# A minibinder at the surface of RimI

Target, the ribosomal protein S18 acetylase RimI from Nocardiopsaceae: MTPRTITPGTTADHDACADLWTTAVARRDGTAPDPAVRARAHRELRHTPRLLLTLRTPGHPPDGYTLTRLPAHGPRTAHLTHIAVTPALQGTGWGRCLMDTTLEHLTGTADTVTLQVLHANTAARALYEATGWHPAGESRFASTGRPALLYRRTL

Starting minibinder, 68 residues: DDDDLDGMTNKELNRKFRRLMREFRRLMREYRRSGGSSSKKRRRILKKILKVFRKLMKIAEKVWFPLE

Predicted starting complex, target first:
Amino acid sequence: MTPRTITPGTTADHDACADLWTTAVARRDGTAPDPAVRARAHRELRHTPRLLLTLRTPGHPPDGYTLTRLPAHGPRTAHLTHIAVTPALQGTGWGRCLMDTTLEHLTGTADTVTLQVLHANTAARALYEATGWHPAGESRFASTGRPALLYRRTL
Amino acid sequence: DDDDLDGMTNKELNRKFRRLMREFRRLMREYRRSGGSSSKKRRRILKKILKVFRKLMKIAEKVWFPLE
């Protein structure tokens, strides 16, 4: 089996990434996959400027990805909007590889990166704080209105 | 480790995380109060603390994605 690699994605990857996102959200929440979640993921994937990185075995669809909005003007702050891996890859270190590779690609383009975490996701909040992310304010996910915390990391 | 983690939703994993955090804090207090106790007793408390800490980290690594 050829090892997985992390490489820039293209618009040809959008369907696979949207499916992956929809499945990951459904499994996290214990719900059926939601077409509205898929449609929102596609809209976010189309926004530019952006960095799309995919994790895959060569010749296979992505089994992880990140989507980051890049700064266009004003503060040099990127915003990580999607990071997901298939359930089989959770806890394997590939999520960390995907995060680290994304941060490496952002160096020189941005000075800081932000992300949002669900307020109720206590364990994720603890892990981000333990790994160099700092709370930067209370917020809400625009898509769902769910309470969130904004986190910031310097590059 | 707990083999059931793979079948849990993020809500269930976070409930377990919060329960284990209470246990972790309880053990930390027990350790701090054990200053006059034998070395063997203090090592036993530390061993429990480390075991709970490893479980906490394992749970956290399963839920930190996806972000929303």
């Amino acid at each position: 089996m050829t090892p997985r690699t992390i490489t820039p994605g293209t618009t040809a990857d959008h369907d696979a990434c949207a499916d992956l996102w929809t499945t990951a959200v459904a499994r996290r929440d214990g719900t059926a996959p939601d077409p509205a979640v898929r449609a929102r993921a596609h809209r976010e994937l189309r926004h530019t400027p952006r960095l799309l990185l995919t994790l895959r075995t060569p010749g296979h669809p992505p089994d992880g990805y990140t989507l980051t909005r890049l700064p266009a003007h004003g503060p040099r702050t990127a915003h990580l909007t999607h990071i997901a891996v298939t359930p089989a890859l959770q806890g394997t270190g590939w999520g960390r590889c995907l995060m680290d590779t994304t941060l490496e690609h952002l160096t020189g383009t941005a000075d800081t990166v932000t992300l949002q975490v669900l307020h109720a996701n206590t364990a994720a909040r603890a892990l981000y704080e333990a790994t160099g992310w700092h709370p930067a304010g209370e917020s809400r996910f625009a898509s769902t209105g769910r309470p969130a915390l904004l986190y910031r990391r310097t590059l | 480790d707990d083999d059931d983690l793979d079948g849990m939703t993020n809500k269930e994993l976070n409930r377990k995380f919060r329960r284990l955090m209470r246990e972790f804090r309880r053990l930390m207090r027990e350790y701090r109060r054990s200053g006059g106790s034998s070395s063997k007793k203090r090592r036993r408390i530390l061993k429990k603390i480390l075991k709970v800490f490893r479980k906490l980290m394992k749970i956290a690594e399963k839920v930190w994605f996806p972000l929303e």

In the starting model, the binder's first helix lay against target Arg28 and the stretch from Asn121 to Ala126, while the end of its second helix met target Ala123 and Leu127. Its tail, Trp64 to Glu68, ran across a surface including target Trp21, Ile83 and Tyr128.

All structures and binding outcomes here were predicted computationally, not measured. Each variant was made from, and compared with, the best design so far, called the parent.

## The first helix and the base of the tail

The F17I form of the binder was predicted to grip the target far less tightly. Binder Phe17 had rested on target Thr122, Ala123 and Ala126, and with isoleucine the binder could not be placed reliably. A broad ring probably covers these small side chains better than a branched one.

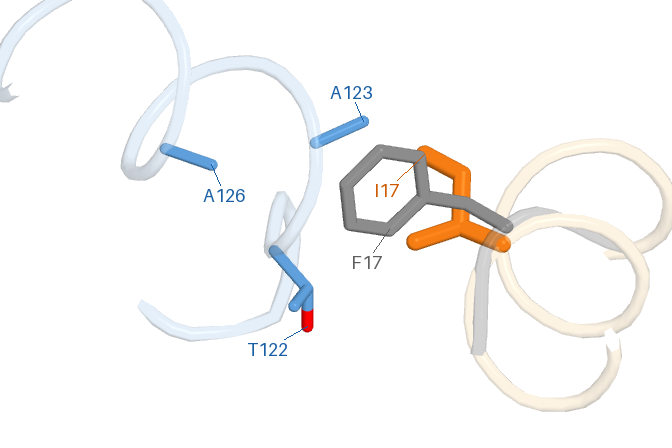
F17I overlaid on the parent's pose, with the old side chain gray, the new one orange, and target Thr122, Ala123 and Ala126 blue. The close-ups each come from a single predicted structure, whose polar contacts are dashed; some don't hold up in repeat predictions, and the text doesn't count them.

The sequence containing W64M bound more tightly in the model and became the parent. Methionine kept the tryptophan's contacts with target Arg96, Leu127 and Tyr128, trading Ala124 for Gly95. Binder Glu61 now lay against target Arg96, and binder Phe65 reached target Ala84 and Val85. A slimmer, flexible side chain may have let its neighbours settle.

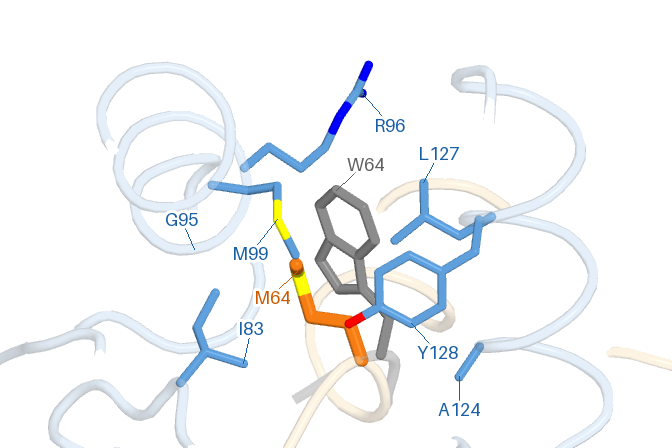
W64M among target Gly95, Arg96, Leu127 and Tyr128.

Engineered into the parent, N10Y+F17V+F65V greatly loosened predicted binding. Binder Asn10 had touched target Arg28, and the phenylalanines had covered target patches around Ala123 and Ile83. No dependable pose remained. Losing Phe17 is a plausible cause, given F17I, but the mutations were not separated.

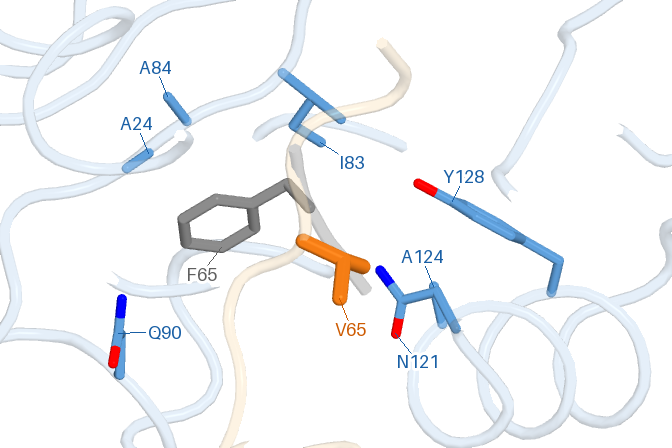
F65V near target Ile83, Ala84 and Gln90.

## Where the second helix meets the tail

The E61D+K62R+M64P variant was a far weaker predicted binder than the parent. The original residues had supplied a salt bridge to target Arg96, packing against Gln90 and a backbone hydrogen bond to Tyr128. Proline might distort the tail and aspartate shorten the reach, but without a convincing pose these remain guesses.

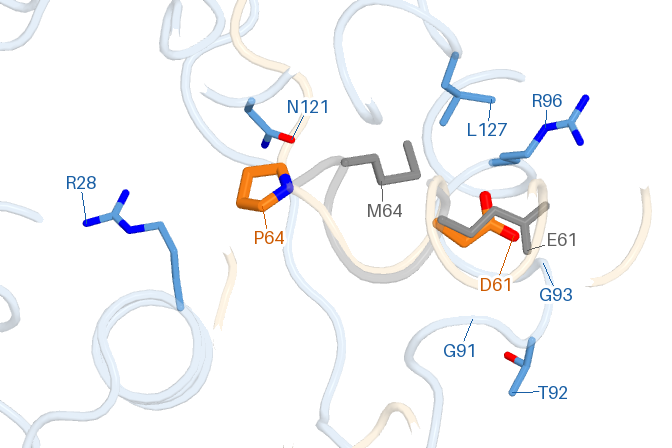
M64P and E61D overlaid on the parent's pose, near target Gly93, Arg96 and Leu127.

Following V63N+F65P+L67T, the modelled complex was much less stable, and its arrangement uncertain. Binder Val63 had touched target Ala123 and Ala124, while binder Phe65 and Leu67 both met target Ile83. Removing so much hydrophobic surface probably left the tail poorly anchored.

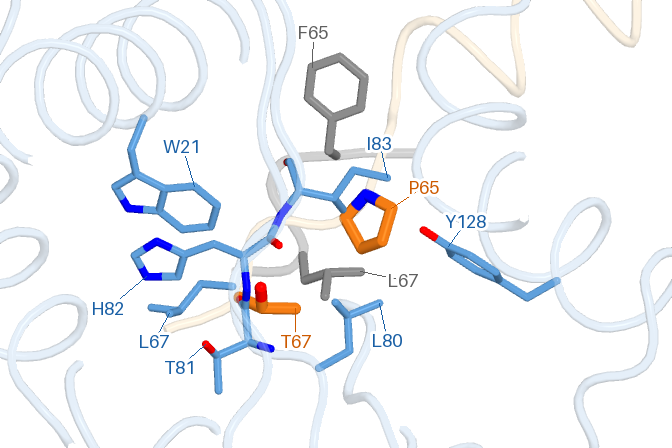
L67T and F65P overlaid on the parent's pose, near target Leu80, Ile83 and Tyr128.

The F65Y form was predicted to grip about as tightly as the parent and was not kept. The ring held its contacts with target Ile83, Ala84, Val85 and Gln90, adding Gly95 and a hydrogen bond to the Gly91 backbone. There seemed to be room for a hydroxyl, but little reward.

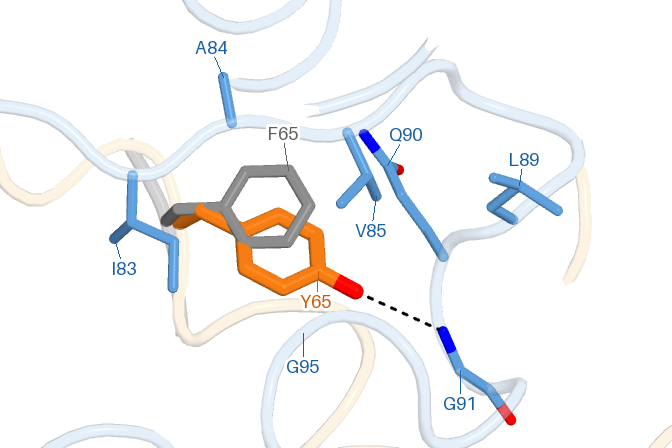
F65Y beside target Ile83, Val85, Gln90 and Gly91.

The sequence containing F65Y+L67F+E68I bound more loosely in the prediction. At binder position 67, phenylalanine gained target Val117 but lost Leu80, Leu115 and a backbone hydrogen bond with Leu118. Isoleucine at 68 touched only target Thr81, giving up the glutamate's polar links to target Arg28, Arg40 and Ser143. Since F65Y alone was neutral, these losses are the likelier explanation.

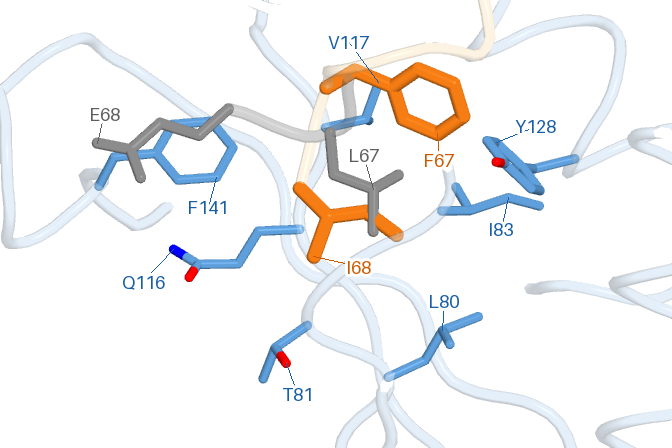
L67F and E68I among target Leu80, Thr81, Val117 and Tyr128.

Introduced into the parent, E61D+V63M+F65Y sharply weakened computed binding. The shorter aspartate lost the salt bridge to target Arg96 and touched Gly91 instead, while binder Met63 lacked the valine's contact with target Ala124. Either change could have contributed.

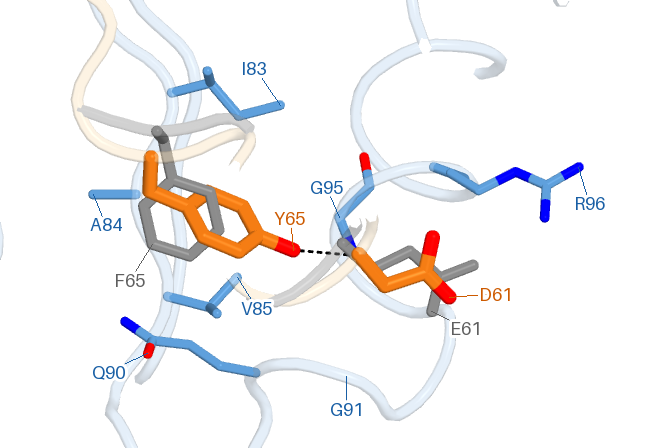
F65Y and E61D near target Ile83, Gly91 and Arg96.

The K62H variant, set against the parent, was a weaker predicted binder. Histidine lay against target Gln90 just as lysine had, so the local contact does not explain the result. Nearby, binder Phe65 lost target Ala84 and Val85, perhaps reflecting a shifted tail.

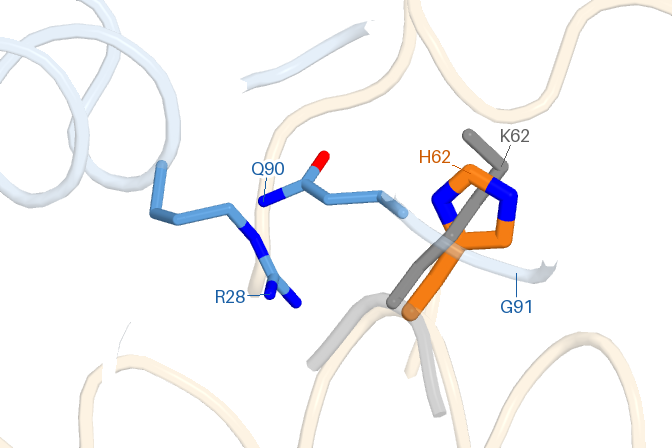
K62H with target Arg28, Gln90 and Gly91.

## Around target Asn121 and Ala123

Following N10F+N14Q+F65Y, the computed complex was more stable, and this variant became the parent. Binder Phe10 lost a backbone hydrogen bond to target Arg28 but now leaned on both Arg28 and Asn121. Binder Gln14 retained hydrogen bonds to target Asn121 and the backbone of Thr122 and Ala123, and the tyrosine again reached target Gly91. The earlier neutrality of F65Y points toward the first-helix mutations, without singling out either.

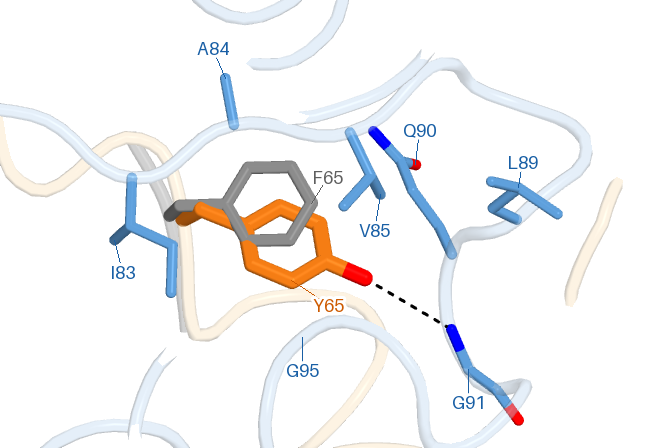
F65Y among target Ile83, Ala84, Gly91 and Gly95.

The S38L+K62H+V63Q form was expected to grip far less tightly, and no reliable placement emerged. Binder Ser38 had made no lasting contact, whereas Lys62 and Val63 had met target Gln90 and Asn121, respectively. Like the earlier replacements of Val63, this one came with other mutations, so its share is unknown.

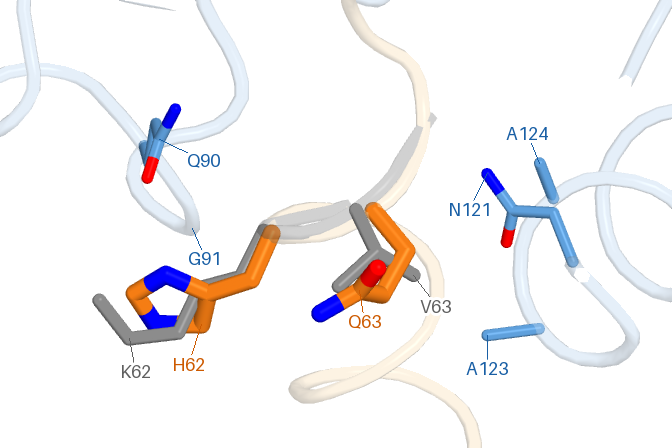
V63Q and K62H near target Gln90, Asn121 and Ala123.

The sequence containing F17L bound far more loosely in the model, which could not dock it with confidence. Leucine, like isoleucine, is hydrophobic, so the target patch of Thr122, Ala123 and Ala126 appears to favor phenylalanine's size or flat face as well as its greasiness.

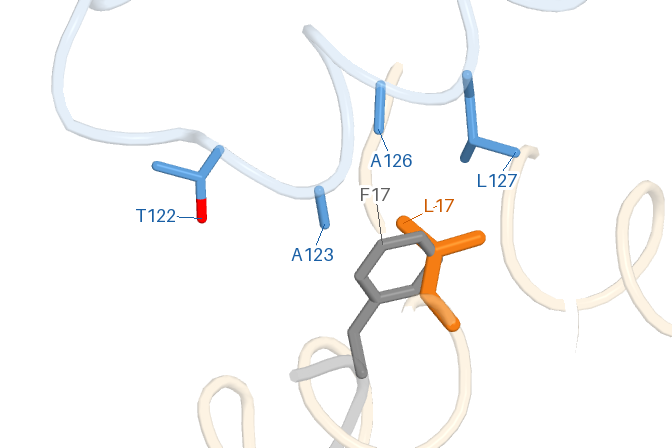
F17L beside target Thr122, Ala123, Ala126 and Leu127.

## The second helix and the tip of the tail

Built into the parent, A60I+E61I+L67K greatly loosened predicted binding and left the pose unresolved. Binder Ala60 had fitted against target Ala123 and Leu127. Crowding there, losing the salt bridge to target Arg96, or putting a charge into the hydrophobic seat of binder Leu67 could each be responsible.

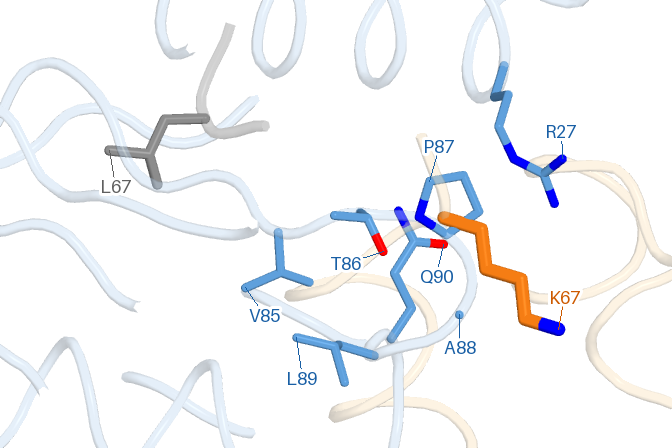
L67K overlaid on the parent's pose, with target Arg27, Val85 and Gln90.

The R42G+I45L+K62H variant was a stronger predicted binder and became the parent. Binder His62 stayed against target Gln90 and added a backbone hydrogen bond to it. Binder Met64 gained target Met99, and the backbone of binder Pro66 bonded to target Arg28. Positions 42 and 45 made no persistent target contact before or after. Because K62H alone had hurt an earlier parent, the gain may depend on these distant mutations or on the changed background.

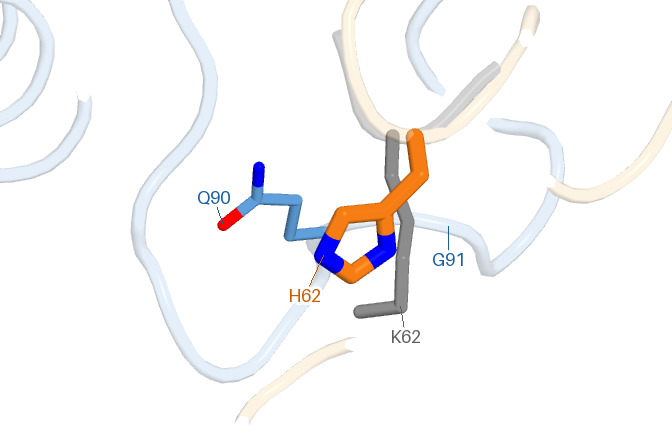
K62H beside target Gln90 and Gly91.

Following A60W+L67W+E68Y, the predicted complex was much less stable. Binder Trp60 reached target Arg96 and Tyr128 but left Ala123. Binder Trp67 only grazed the target, and Tyr68 lost the glutamate's hydrogen bonds to target Arg28, Ser143 and Thr144. The added bulk probably unseated the tail's tip.

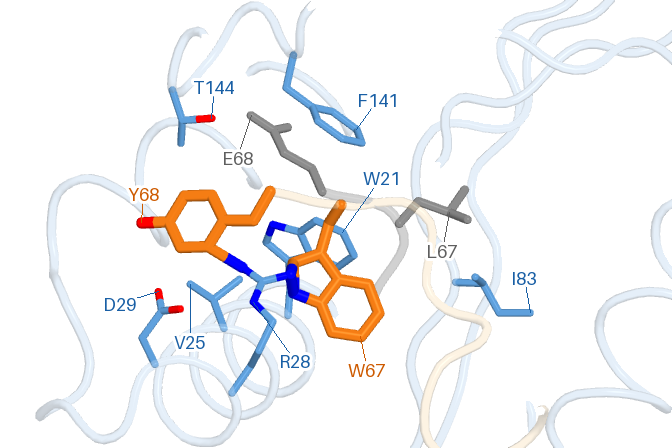
L67W and E68Y near target Trp21, Val25, Phe141 and Thr144.

The L67Y form was predicted to grip less tightly. Leucine had nestled among target Leu80, Ile83, Leu115 and Tyr128, whereas tyrosine made only glancing contacts and lost the backbone hydrogen bond with target Leu118. This single mutation suggests that the pocket suits a medium aliphatic side chain better than a ring.

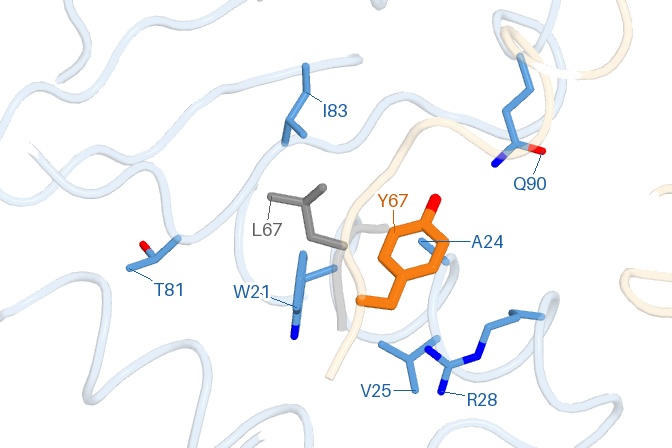
L67Y near target Trp21, Arg28 and Ile83.

## The interface as a whole

The best design carried N10F+N14Q+R42G+I45L+K62H+W64M+F65Y. It had a confidently modelled interface and was predicted to bind far better than the start.

Final sequence: DDDDLDGMTFKELQRKFRRLMREFRRLMREYRRSGGSSSKKGRRLLKKILKVFRKLMKIAEHVMYPLE

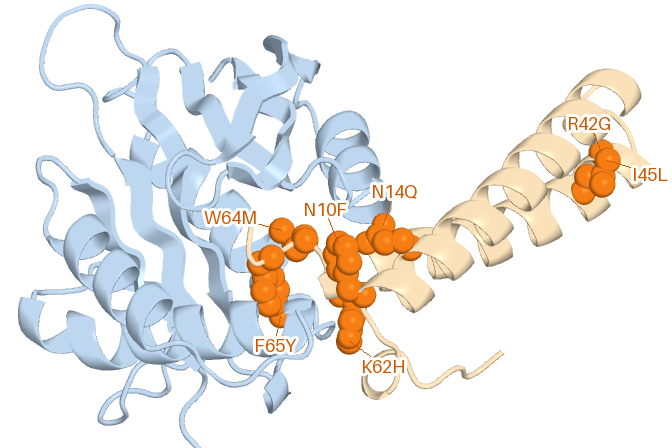
The final complex, with the target pale blue, the binder pale orange, and side chains that differ from the start as orange spheres.

On the binder's first helix, the predictions favor phenylalanine at 17 over target Ala123 and Ala126. Binder Phe10 and Gln14 suit the region around target Asn121, although they were only tested together. On the second helix, small Ala60, salt-bridging Glu61 and Val63 look worth keeping, on the evidence of combined mutations, while histidine at 62 depends on context.

In the binder's tail, the predictions favor flexible methionine over tryptophan at 64, phenylalanine or tyrosine at 65, leucine at 67 and probably a hydrogen-bonding glutamate at 68. Binder Pro66 sat against target Trp21 and Val25 but was never varied. The clearest things to avoid are aliphatic replacements at 17 and aromatic rings at 67, and combinations that put a polar or charged residue at 67 also fared poorly.